Reading the interface of a minibinder, variant by variant

The target is a virulence factor domain-containing protein from Actinomycetota: MASSLITIYWRDIPAQITAQSGRVREKALLDPRFQLAIDQAAMVAGLSSTDDYVRQWRRETQDCGTDLAAVVAEELKKIEASYPPERVKNLVRSGGVESSDDE

The starting design is a 93-residue minibinder: SREEEDERTLERLRPRIDEFQLIAGYAYLSGGDVREAVRAIERELGLERSSSRVKAYFFRDLFIAALEHAEDSPEAREGKRRYERFIAEIRRR

The target site combines helical residues, including Gln35, Asp39, Met43, Thr50, Asp51, Tyr53 and Val54, with strand residues such as Ile8, Arg25, Lys27, Trp57 and Arg59. The binder meets it mainly through helix 3, supported by helices 1 and 2. All structures and binding outcomes here are computed rather than measured. Each variant is made from the best design so far, called the parent, and every mutation is in the binder.

Q: How should the V34Q/R35N variant rank against the starting design?

A: Below it in predicted binding. On the parent's helix 2, Val34 grazes target Val54 and Arg55, while Arg35 rests against target Asp51. The variant cannot be placed reliably on the target, so its contacts offer no explanation. The starting design remains the parent.

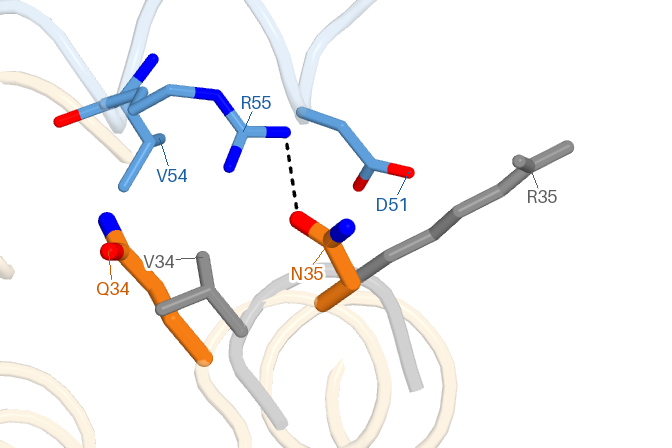
V34Q and R35N near target Asp51, Val54 and Arg55, with old side chains gray, new ones orange and target residues blue. In every panel, a dashed line is a polar contact in that particular model; the discussion ignores those that don't recur across predictions.

Q: Following Y28M and I64Q, how does the binder compare with the parent?

A: It is predicted to bind far worse. Binder Tyr28, on helix 1, hydrogen-bonds to the target backbone at Arg55 and Trp57, and Ile64, on helix 3, lies against target Ile8 and Trp57. Removing the tyrosine hydroxyl or making a hydrophobic contact polar could each hurt, but no dependable complex emerges. Both mutations are dropped.

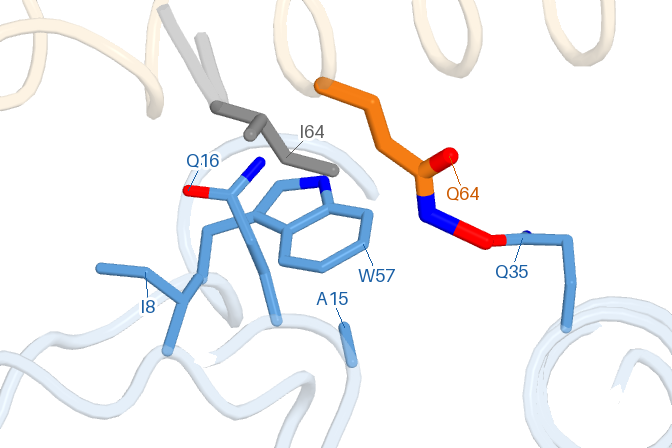
I64Q beside target Ile8, Ala15, Gln16 and Trp57.

Q: Does the Y57R/E71P variant gain or lose affinity?

A: Neither; predicted affinity is conserved, and the parent stays. Binder Arg57, on helix 3, replaces a hydrogen bond to target Asp39 with a salt bridge, and binder Arg60 also pairs with that aspartate. Lost contacts with target Ile8 and Arg59 may offset this. Binder loop position 71 only brushes target Arg59 either way.

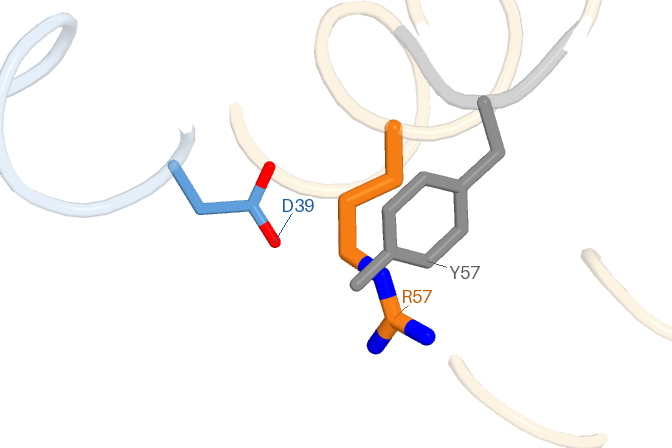
Y57R beside target Asp39.

Q: Do V34W and I64L make this binder stickier?

A: No, it is predicted to be less sticky, and neither is kept. Tryptophan adds bulk near target Val54 and Arg55, while leucine changes the branching that meets target Ile8 and Trp57. Poor fit is plausible, but the variant's placement is too uncertain to tell.

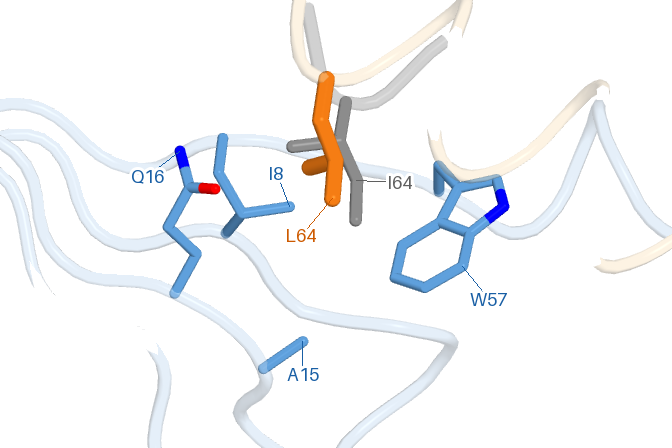
I64L beside target Ile8, Ala15, Gln16 and Trp57.

Q: Where does the A56I/Y57R variant rank against the parent?

A: Far above it in predicted binding. On helix 3, binder Ala56 hardly reaches target Tyr53, whereas Ile56 nestles among target Asp39, Ala42, Met43 and Tyr53 and makes a backbone hydrogen bond with that tyrosine. Binder Arg57 still touches target Asp39, without the old hydrogen bond. Filling a largely hydrophobic patch plausibly helps, though A56I is not tested alone. The pair is carried forward in the new parent.

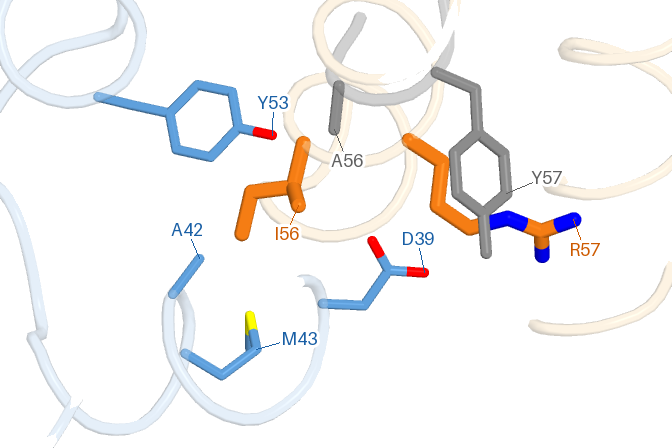
A56I and Y57R with target Asp39, Ala42, Met43 and Tyr53.

Q: After V38Y and R60N, how does binding compare?

A: It is predicted to be far worse, so the parent stands. Binder Val38, on helix 2, fits against target Thr50 and Val54. Binder Arg60, on helix 3, lies along target Gln35 and Trp57 and forms a salt bridge with Asp39. Tyrosine may crowd the first spot, and asparagine lacks arginine's reach and charge, but there is no trustworthy complex to confirm either idea.

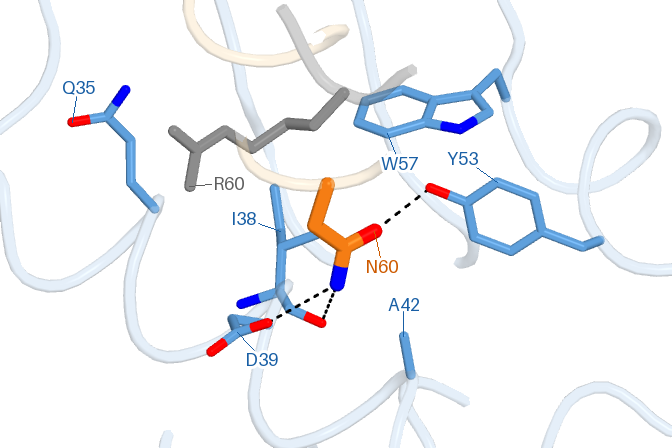
R60N near target Gln35, Asp39 and Trp57.

Q: Is affinity gained or lost with R35E and E71P?

A: Neither, by prediction, and the parent is unchanged. Binder Glu35 brings a negative charge close to target Asp51 but also forms a salt bridge with target Arg55, so repulsion and attraction may cancel. Binder Pro71 gives up only a faint contact with target Arg59.

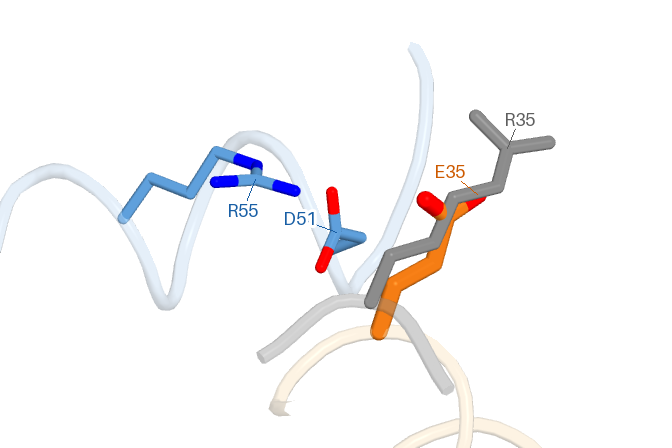
R35E with target Asp51 and Arg55.

Q: Do S52E and F63S make the binder stickier?

A: Yes, it is predicted to be stickier. Both sit on helix 3. Position 52 touches target Met43 before and after, while the smaller Ser63 keeps target Trp57 and lets go of Val54. Elsewhere, binder Leu67 gains target Arg58, and binder Tyr28 loses its hydrogen bond to the target backbone at Trp57. These contacts do not readily explain the gain. This variant becomes the parent.

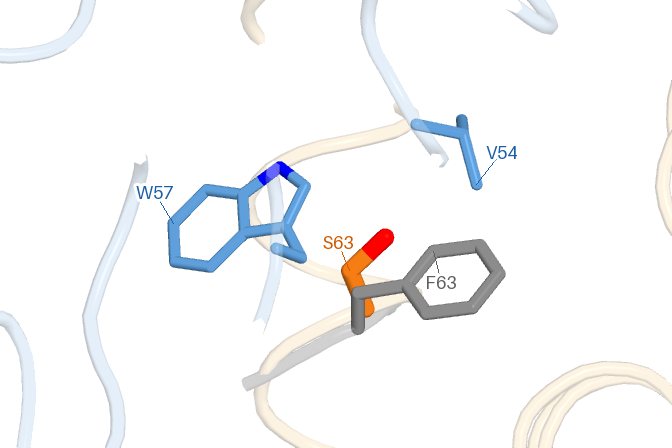
F63S beside target Val54 and Trp57.

Q: How should the L29V/V38K variant be ranked?

A: Below the parent in predicted binding, so it is set aside. Shortening binder Leu29, on helix 1, nearly removes its contact with target Arg59. Binder Lys38 gains a salt bridge with target Asp51, but both it and binder Glu42 lose hold of target Thr50. The new charge pair apparently cannot repay the losses.

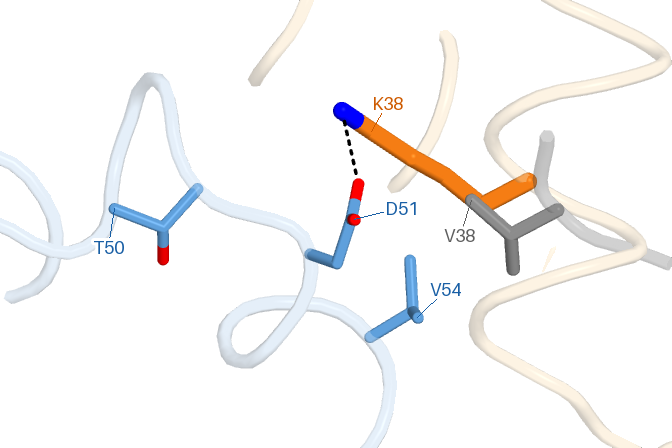
V38K with target Thr50, Asp51 and Val54.

Q: Following L29Q and I56N, how does the binder compare?

A: It is expected to bind worse, and the parent stays. Binder Gln29 hydrogen-bonds to target Arg59 where leucine leaned on it. Binder Asn56 keeps the backbone bond with target Tyr53 but loses isoleucine's close fit against Asp39, Ala42, Met43 and Tyr53. This is consistent with that patch preferring a sizeable nonpolar side chain.

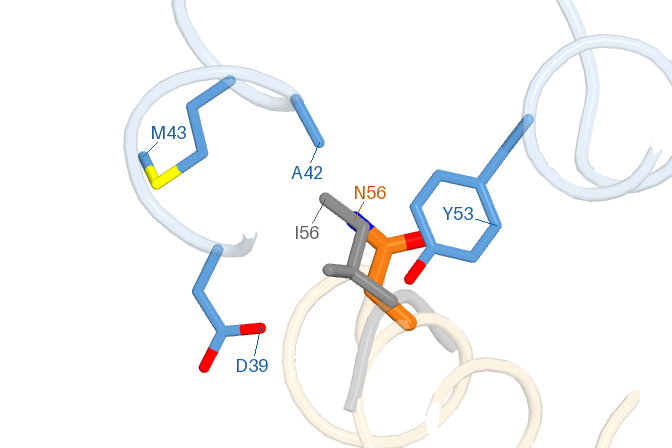
I56N with target Asp39, Ala42, Met43 and Tyr53.

Q: Does the R60E/H69R variant gain or lose affinity?

A: It loses predicted affinity and is not kept. Binder Glu60 hydrogen-bonds to target Gln35, but the salt bridge with target Asp39 gives way to neighboring negative charges, a likely cost. Binder loop position 69 retains its backbone hydrogen bond with target Arg59.

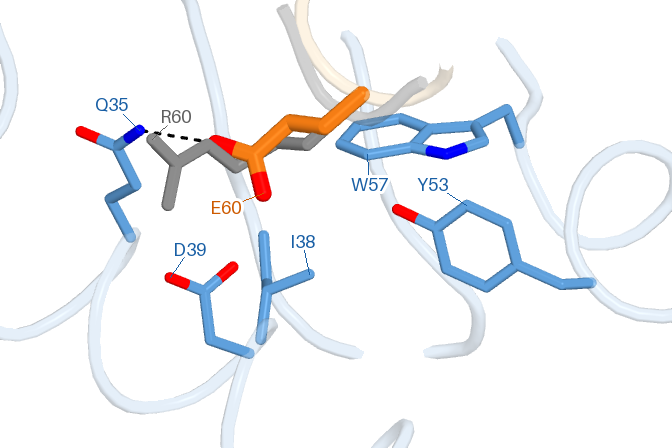
R60E near target Gln35, Asp39 and Trp57.

Q: Is the binder stickier with L29W and R60L?

A: No, it is modelled as far less sticky, and both are dropped. Binder Trp29 keeps target Arg59 and adds Trp57. Binder Leu60 meets target Ile38 and Trp57 but abandons Gln35 and the Asp39 salt bridge, and binder Ile56 also slips off that aspartate. Extra hydrophobic contact seems a poor substitute here.

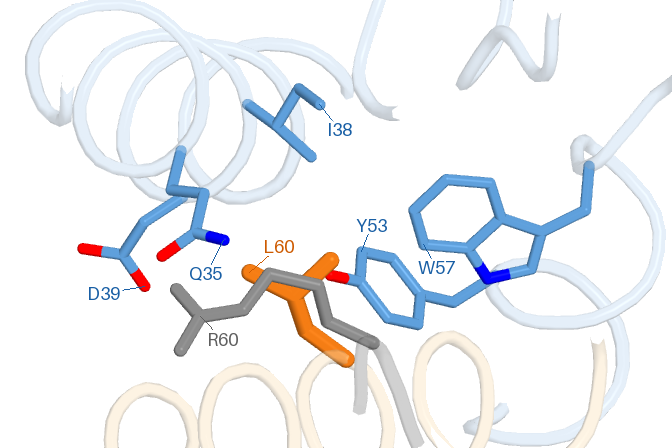
R60L near target Gln35, Ile38, Asp39 and Trp57.

Q: Where does the D61Q/I64Y variant rank?

A: Below the parent in predicted binding, so nothing is carried forward. On helix 3, binder position 61 loses a marginal contact with target Gln35. Binder Tyr64 keeps target Ala15 and Trp57, leaves Gln16, reaches target Leu29 and hydrogen-bonds to Gln35. Meanwhile, binder Leu67 and Glu68 loosen from target Arg58 and Arg25, respectively, perhaps because the larger ring shifts the helix.

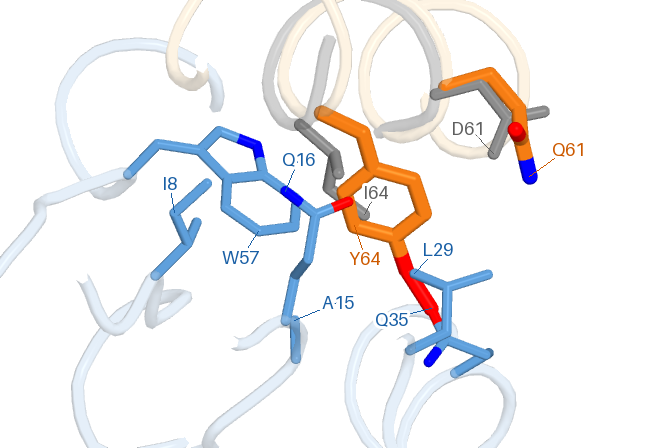
D61Q and I64Y near target Ala15, Leu29, Gln35 and Trp57.

Q: With F59M and L67Q, how does binding compare with the parent's?

A: It is predicted to be far worse, and the parent stands. On helix 3, binder Met59 retains phenylalanine's target partners, Thr50, Tyr53 and Val54. Binder Gln67 keeps target Ile8 and the backbone bond with Arg59 but loses Trp57 and Arg58. Binder Ile56 also parts from target Asp39 and Met43. Weaker hydrophobic packing is a likely cause, though either mutation could contribute.

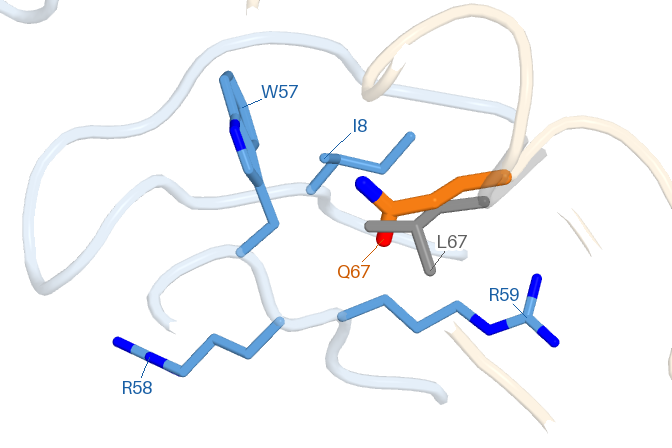
L67Q with target Ile8, Trp57, Arg58 and Arg59.

Q: Do L67M and A70T raise or lower affinity?

A: Neither; computed affinity is about the same, and the parent is retained. Binder Met67 preserves leucine's contacts with target Ile8, Trp57, Arg58 and Arg59, suggesting that a similarly sized nonpolar side chain suffices. In the binder's loop, Thr70 only skims target Gln20 and Arg59.

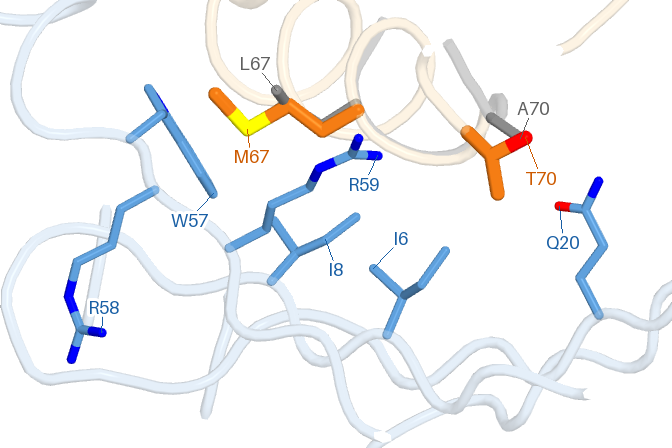
L67M and A70T near target Ile8, Gln20, Trp57, Arg58 and Arg59.

Q: Do V34I and K55Q make the binder stickier?

A: No, the prediction is less sticky, and neither is kept. Binder Ile34 firms up a glancing contact with target Val54, and Gln55, on helix 3, hydrogen-bonds to target Thr50, which lysine scarcely reached. However, binder Glu42 and Glu68 sit less snugly against target Thr50 and Arg25, respectively. The contacts leave the cause unclear.

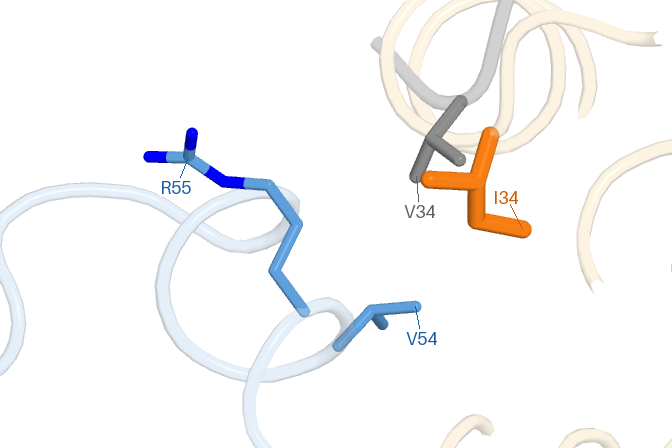
V34I beside target Val54 and Arg55.

Q: How should the E42H/K55F variant be ranked?

A: Below the parent in predicted binding, so it is set aside. Binder Glu42, on helix 2, hydrogen-bonds to target Thr50, whereas His42 finds no lasting partner. Binder Phe55 spreads over target Ser48, Ser49 and Tyr53, yet binder Val38 also loses target Thr50. The new aromatic contact may not make up for releasing that threonine.

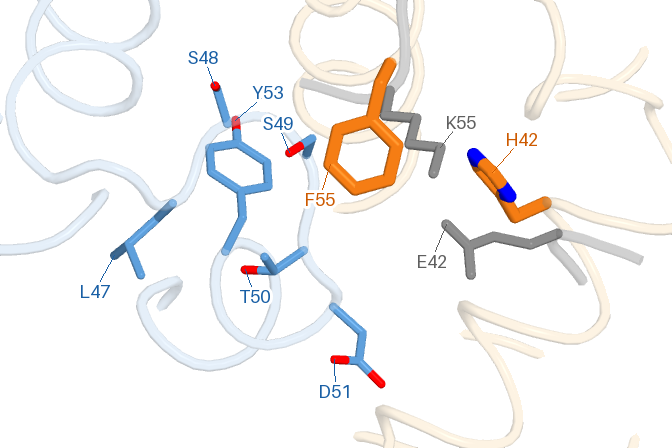
E42H and K55F near target Ser48, Ser49, Thr50 and Tyr53.

Q: Following Y28M and E71P, how does the binder compare with the parent?

A: It is predicted to bind better, and both are kept. In this parent, binder Tyr28 simply rests on target Val54, without its original hydrogen bonds. Flexible Met28 reaches both target Val54 and Trp57, and binder Val34 settles against that valine too. Binder Pro71 stays peripheral, while binder His69 loses its backbone bond with target Arg59. Closer nonpolar packing may explain the gain, although neither mutation is isolated. The earlier Y28M variant differs in both its parent and its companion mutation, I64Q.

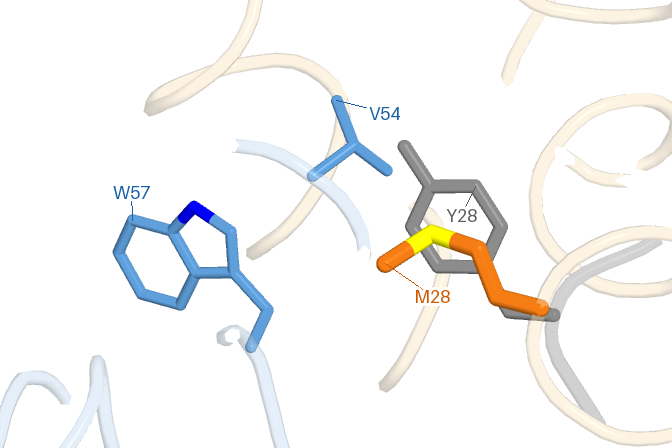
Y28M beside target Val54 and Trp57.

The best design overall carries Y28M, S52E, A56I, Y57R, F63S and E71P. It has a confidently modelled interface and is predicted to bind far better than the start: SREEEDERTLERLRPRIDEFQLIAGYAMLSGGDVREAVRAIERELGLERSSERVKIRFFRDLSIAALEHAPDSPEAREGKRRYERFIAEIRRR

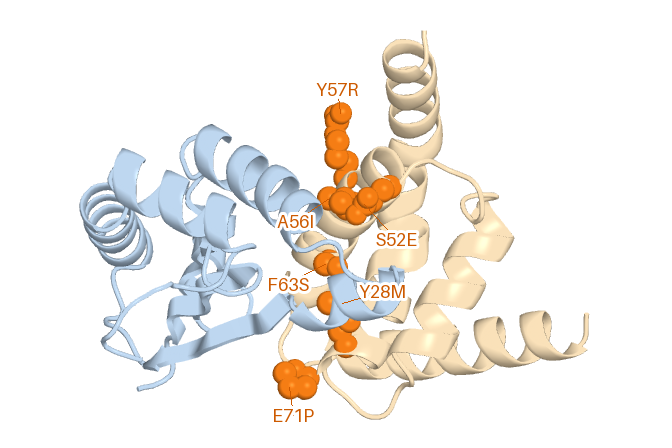
The whole final complex, with the target pale blue, the binder pale orange and side chains that differ from the start as orange spheres.

For this target, the predictions favor a largely hydrophobic face on binder helix 3. Isoleucine at 56 fills the patch around target Ala42, Met43 and Tyr53, and phenylalanine at 59 covers target Thr50, Tyr53 and Val54. Isoleucine at 64 and leucine or methionine at 67 meet target Trp57, as do methionine at 28 and a small serine at 63 in the final setting.

Around that face, the predictions favor binder Arg60 opposite target Asp39, and a compact Val38 with a hydrogen-bonding Glu42 at target Thr50. Binder Glu68 pairs with target Arg25 and Lys27, though it is never varied. Changes to avoid include a polar residue at binder position 56 or 67, loss of arginine at 60, larger side chains at 34 or 38, and the replacements tried at 29 and 64. Because the mutations come in pairs, each preference is an inference, and any new contact is best weighed against those it displaces.